Nanobody designs against the sulfur carrier protein ThiS

The target is the bacterial sulfur carrier protein ThiS: MISLTVNGRNLQFDEELSGSQLLEKLDRNAKTLVIEHNGKIIPVAEFLESMVRDGDELELVTLVGGG

The starting nanobody, numbered sequentially along its chain, is: QVQLQESGGGLVQAGGSLRLSCAASGSIVSKSSTTWYRQAPGKQREWVATMMRSGNAYYASSVEGRFTLSRDNAKNTVYLQMNSLKPEDTAVYYCNLLLDDKQYWGQGTQVTVSS

The predicted pose of the binder on its target:
């Protein structure tokens, strides 16, 4: 079981998951996000392939309009 | 309820500077991320810059190096300092605040940059 902070809210999952698995579980569209993972803004493509682990802090900001 | 008020827009000559403010009702700026968008007549709304809840800032390539985000948590205000303004920066600027997965919008403030 892991605990994450996403946009200031605590979420729990049974095990570590990839960035793509997390976005799928949160029903988020990767094409419209700016992502900060543990204080570092990273490209969505990099995040999708990375692992999210216990204690990770994520900020997911949806861009509105063109981007 | 969260209310946002943008201010600081106006008319300025190319090369000039403006500072936009986005003031929030209540002590929420330190707990939220804030995004500036802009929209020129006949164009799609464009992302300009985001200050993450952590305080880290991220900018569109068209404004990076010229625009700077800052915040004053005691005043519940996020600032967008716009330097080296160009006519193509002319737009209505909107602030958006993300708190607990809810988005709040201000009314917009007009920025006009004359050549």
């Amino acid at each position: 079981m892991i605990s994450l902070t996403v946009n200031g809210r605590n979420l729990q999952f049974d095990e570590e998951l990839s960035g793509s698995q997390l976005l799928e579980k949160l029903d988020r569209n990767a094409k419209t996000l700016v992502i900060e993972h543990n204080g570092k803004i990273i490209p969505v493509a990099e995040f999708l392939e990375s692992m999210v682990r216990d204690g990770d802090e994520l900020e997911l900001v949806t861009l509105v309009g063109g981007g | 309820q969260v209310q946002l008020q943008e201010s600081g827009g106006g008319l300025v000559q190319a090369g000039g500077s403006l500072r936009l403010s986005c003031a929030a009702s209540g002590s929420i700026v330190s707990k939220s991320s804030t995004t500036w968008y802009r929209q020129a007549p006949g164009k799609q709304r464009e992302w300009v810059a985001t200050m993450m809840r952590s305080g880290n800032a991220y900018y569109a390539s068209s404004v990076e190096g010229r625009f700077t985000l800052s915040r004053d948590n005691a005043k519940n205000t996020v600032y967008l300092q716009m330097n080296s303004l160009k006519p193509e920066d002319t737009a209505v600027y909107y602030c958006n605040l993300l708190l607990d997965d809810k988005q709040y919008w201000g009314q917009g403030t007009q920025v006009t940059v004359s050549s």

All structures and outcomes here are model predictions, and none has been checked by experiment.

The first mutant is L98I+D101N, in the nanobody's CDR3. The starting template has no reliable pose on ThiS, so neither old residue has known contacts. The mutant underperforms in silico. Its pose is also uncertain, leaving no structural explanation.

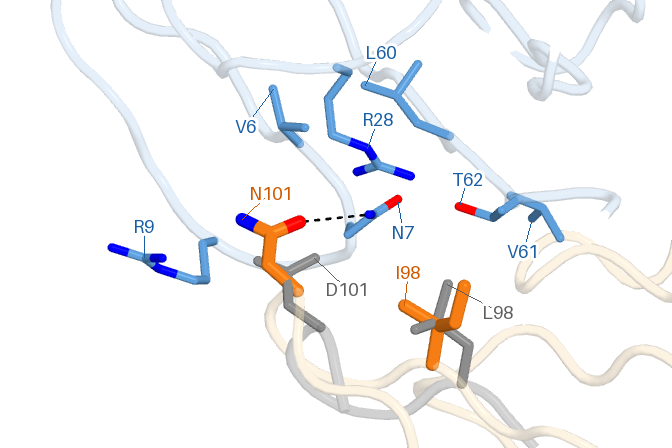
L98I+D101N near target R9, R28 and V61, with old side chains gray, new ones orange and target residues blue. Only one of the repeated predictions is pictured each time, with dashes for its possible hydrogen bonds; the text goes by what most predictions agree on, which may be fewer bonds.

D101S, again from the unplaced start, trades the same aspartate for a small hydroxyl side chain. It underperforms in silico and yields no dependable pose.

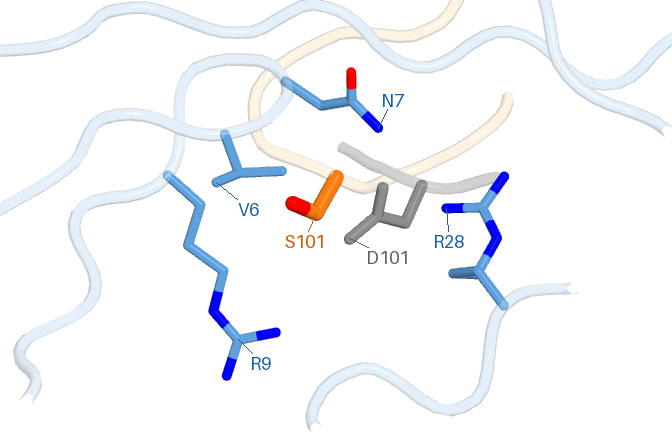
D101S near target N7, R9 and R28.

D101G removes that side chain altogether. This mutant also underperforms in silico, with its placement unresolved. Asparagine, serine and glycine all lack the negative charge, which may be what the position needs.

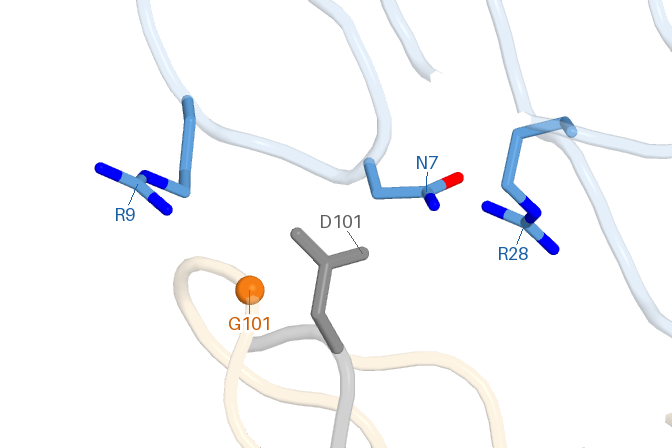
D101G near target N7, R9 and R28.

I28V+M52F+S54K+L98F alters all three CDRs, at positions with no established contacts. It outperforms the start in silico and becomes the template. A defined interface appears: binder F52 lies across target V34, I35, E36, I41, E59 and V61, F98 rests on V61, and K54 forms a salt bridge with E57. V28 makes no lasting contact. Aromatic rings on exposed strands and a complementary charge are plausible reasons, though this mutant cannot separate them.

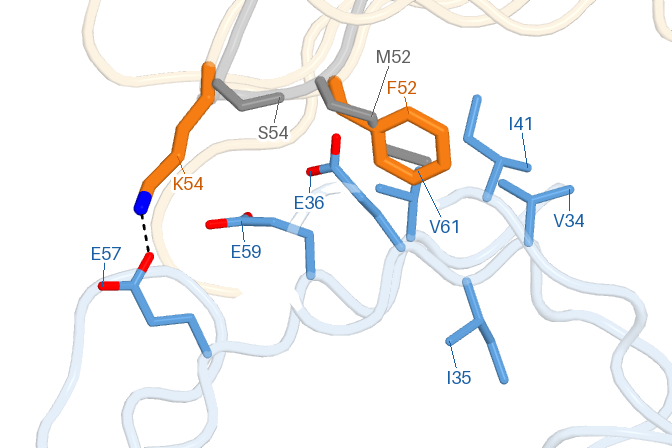
M52F and S54K with target V34, I41, E57 and V61.

K54N replaces the CDR2 lysine paired with target E57. The mutant underperforms the template in silico, and the pose becomes uncertain. Neutral asparagine cannot form a salt bridge, so the charge pair probably helps locate the loop.

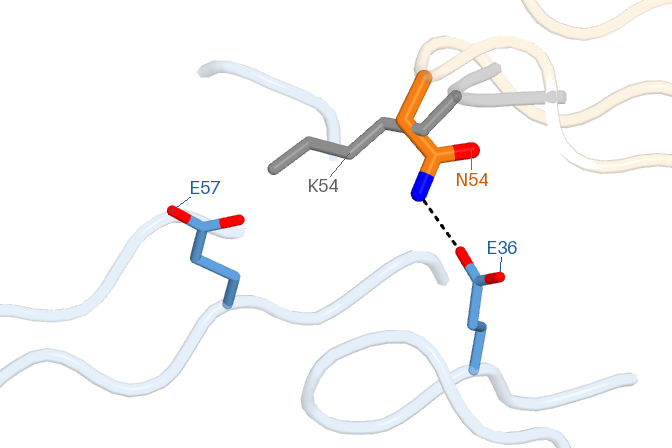
K54N with target E36 and E57.

S33G+F52V changes a CDR1 serine touching target V61 and the CDR2 ring spanning the patch around V34, I41 and V61. It underperforms by a wide margin in silico and has no reliable pose. Valine likely covers too little of that surface, although losing the serine may contribute.

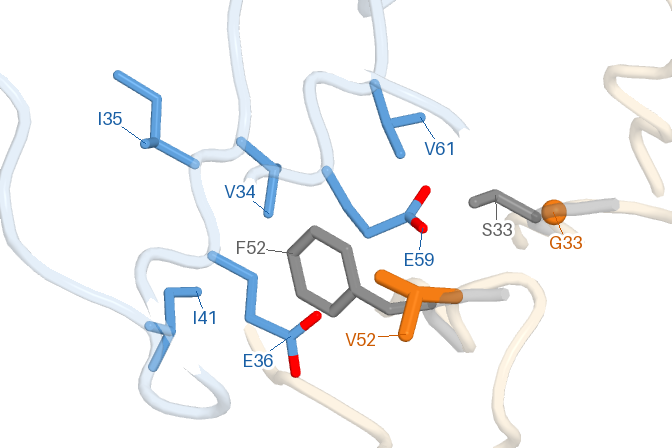
S33G+F52V with target V34, I41 and V61.

In CDR3, Q103H replaces a glutamine that hydrogen-bonds to the backbone of target T62 and leans on V64. The swap outperforms the template in silico and is carried forward. Histidine gives up the hydrogen bond and packs against both T62 and V64, suggesting that a flat ring suits this stretch near the target's tail.

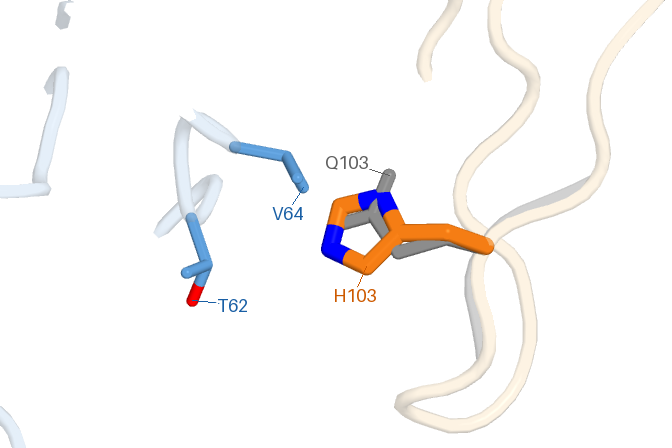
Q103H with target T62 and V64.

Y58L swaps a CDR2 tyrosine lying against target V34 and I41. It outperforms in silico and joins the template. Leucine touches the same residues, so the contacts alone do not explain the gain. A smaller, purely nonpolar side chain may fit these branched hydrophobic residues more comfortably.

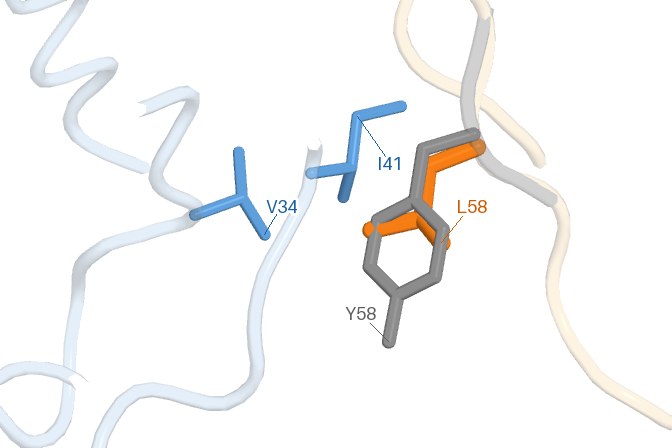
Y58L with target V34 and I41.

S33T+N56W+F98N+D100Y changes residues across the interface. Binder S33 touches target V61, F98 covers V61 and T62, and D100 pairs with R9. N56 hydrogen-bonds to target E36 and the G39 backbone while resting on I41. In silico the mutant underperforms badly, with no trustworthy pose. Lost polar bonds, added bulk and the missing ring at 98 could each be responsible.

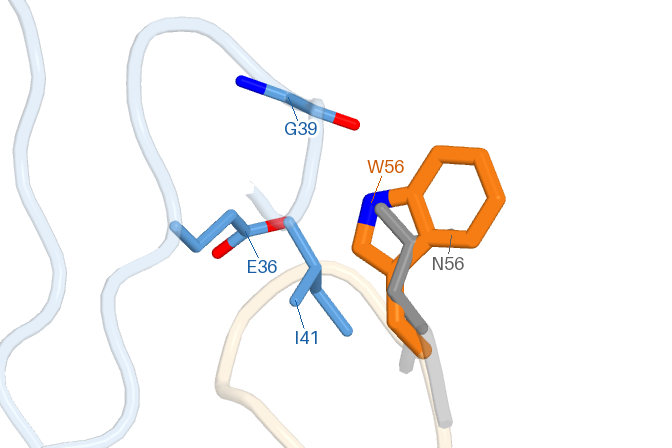
N56W with target E36, G39 and I41.

V29I+S32G alters CDR1 residues that have no steady contact with ThiS. The pair outperforms the template in silico, and both swaps are kept. Neither new residue engages the target, but binder R53 now packs against target N7. An indirect adjustment of the loops is possible, with no way to tell which swap matters.

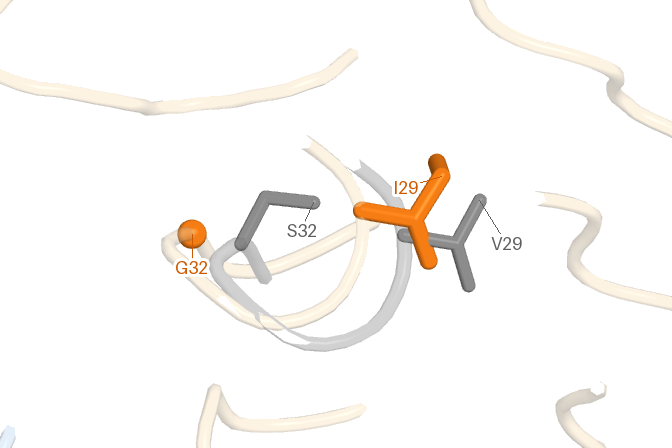
V29I+S32G, with no target residue close enough to draw.

S33I+N56R enlarges the serine beside target V61 and the asparagine that contacts E36, G39 and I41. It underperforms heavily in silico. Yet I33 still touches V61, and R56 keeps the G39 hydrogen bond and I41 contact while forming a salt bridge with E36. Elsewhere, binder F98 loses target T62. The larger side chains may push the interface out of alignment, at a cost the new charge pair cannot repay.

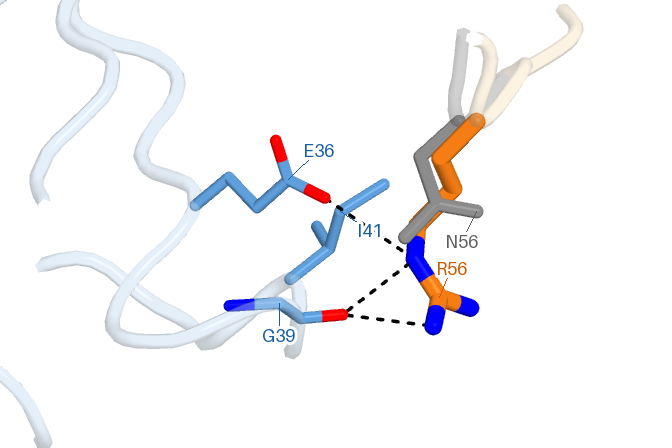
N56R with target E36, G39 and I41.

S33N+F52L+L58Y+F98I changes the binder residues that together cover target V34, I41, V61 and their neighbors, restoring tyrosine at 58. The mutant underperforms sharply in silico and cannot be placed with confidence. Losing both phenylalanine rings is a likely cause, though no swap is isolated.

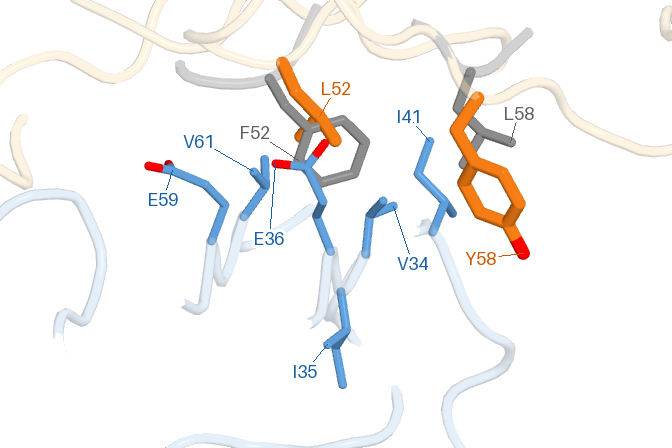
F52L and L58Y with target V34, I41 and V61.

R53F replaces a CDR2 arginine that packs on target N7 and E59 and forms a salt bridge with the latter. This single swap greatly underperforms in silico. Phenylalanine touches the same residues, and both its backbone and binder S33 gain hydrogen bonds to E59. These apparently cannot substitute for arginine's charged group.

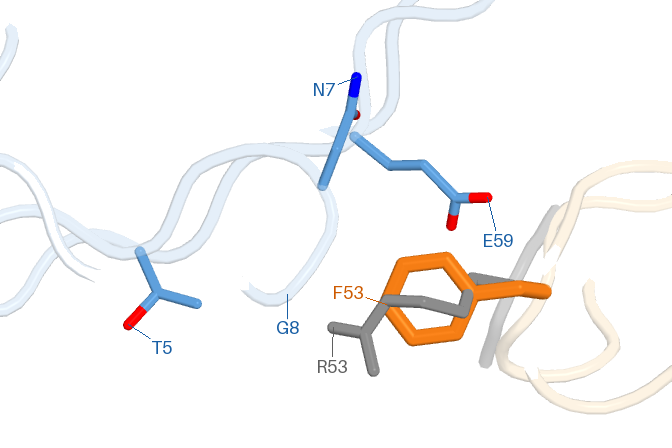
R53F with target N7, G8 and E59.

F52Y+N56D adds a hydroxyl to the ring over target V34, I41 and V61, and an acid where asparagine bonds to E36 and G39. It underperforms in silico. Y52 retains the packing and adds a hydrogen bond to the target's I35 backbone, whereas D56 loses its hydrogen bonds and puts a negative charge beside E36. Repulsion is the likelier cause, but tyrosine is not tested alone.

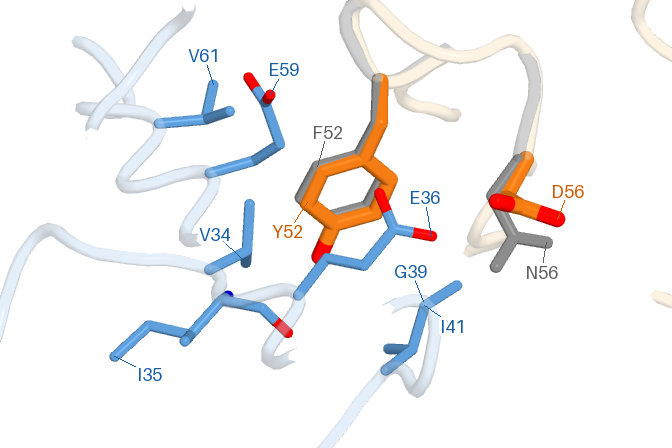
F52Y+N56D with target I35, E36, G39 and I41.

S33M+F52A+R53Y+D101Q changes the serine on target V61, the central ring, the arginine paired with E59 and the aspartate paired with R28. In silico it underperforms severely, and no reliable pose remains. Removing the ring along with both charges probably leaves too little to anchor the nanobody.

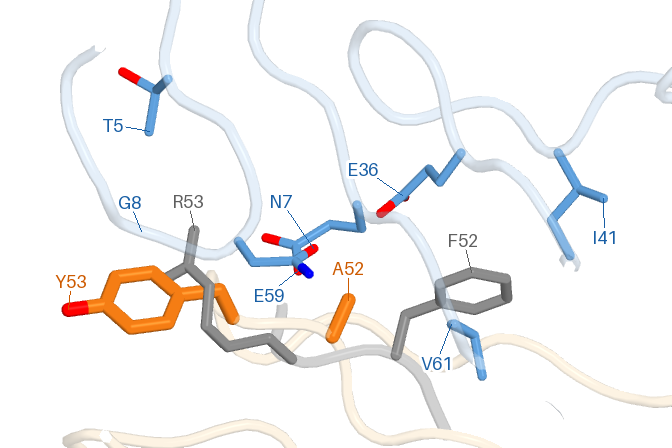
F52A and R53Y with target N7, I41, E59 and V61.

R53K keeps the positive charge at the position contacting target N7 and E59. It underperforms in silico by a large margin. Lysine preserves the E59 salt bridge, and binder D101 gains one with target R9, but the packing on N7 and E59 disappears. Since phenylalanine offers packing without charge and lysine the reverse, arginine's flat, charged end seems valuable for supplying both.

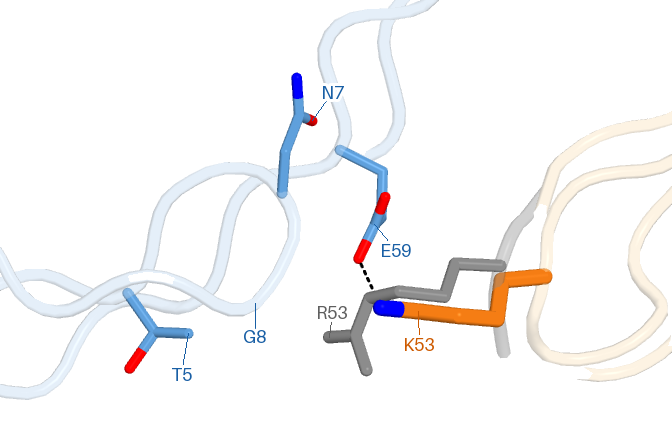
R53K with target N7, G8 and E59.

F98L+D101A alters the CDR3 ring on target V61 and T62 and the aspartate paired with R28. The mutant strongly underperforms in silico. L98 holds V61 but loses T62, and A101 makes no steady contact. Either loss could matter, and the result agrees with the earlier mutants that removed the charge at 101.

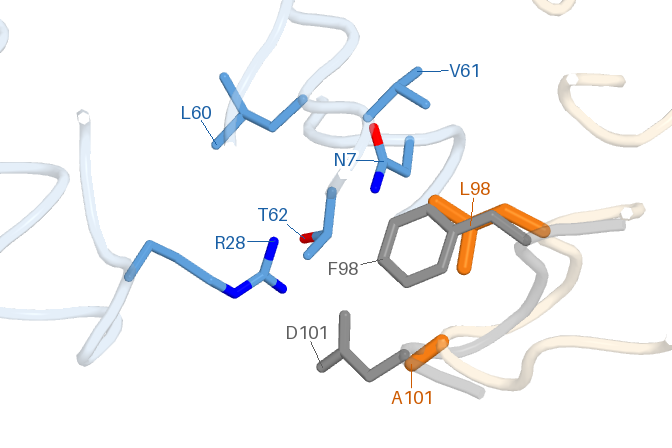
F98L+D101A with target R28, V61 and T62.

The best design carries I28V+V29I+S32G+M52F+S54K+Y58L+L98F+Q103H. It far outperforms the start in silico and has a confidently predicted interface.

Its sequence is: QVQLQESGGGLVQAGGSLRLSCAASGSVISKGSTTWYRQAPGKQREWVATMFRKGNALYASSVEGRFTLSRDNAKNTVYLQMNSLKPEDTAVYYCNLFLDDKHYWGQGTQVTVSS

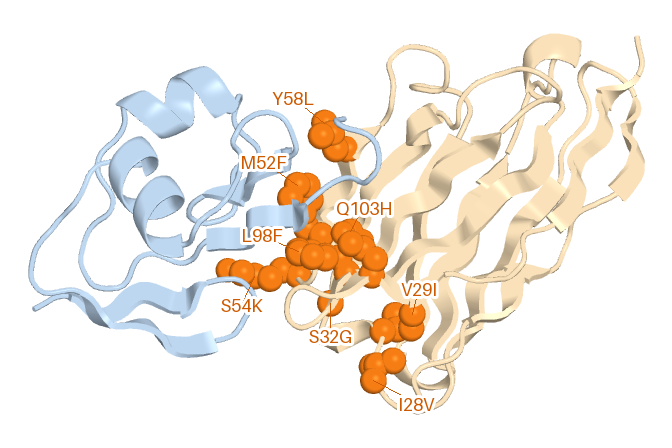
The final complex, with ThiS pale blue, the nanobody pale orange and side chains that differ from the start as orange spheres.

The predictions favor a binder that covers the nonpolar patch formed by target V34, I41 and V61. Phenylalanines at binder 52 and 98 appear to do much of this, although their individual contributions are not isolated, and leucine is preferred to tyrosine at 58. Toward the target's tail, binder H103 and framework W105 pack on V64, while framework Y37 hydrogen-bonds to its backbone and W47 rests on L63.

Around that patch, the predictions favor specific polar partners: binder R53 for target E59 and N7, K54 for E57, D101 for R28, and a compact, neutral N56 for E36 and the G39 backbone. They argue against shrinking the rings, neutralizing these charges, substituting lysine for R53 or placing an acid beside target E36. Binder S33 is best left alone, since every mutant changing it fares much worse, though always alongside other swaps. An added hydrogen bond or salt bridge is not enough to favor a design when existing packing or charge pairing is lost.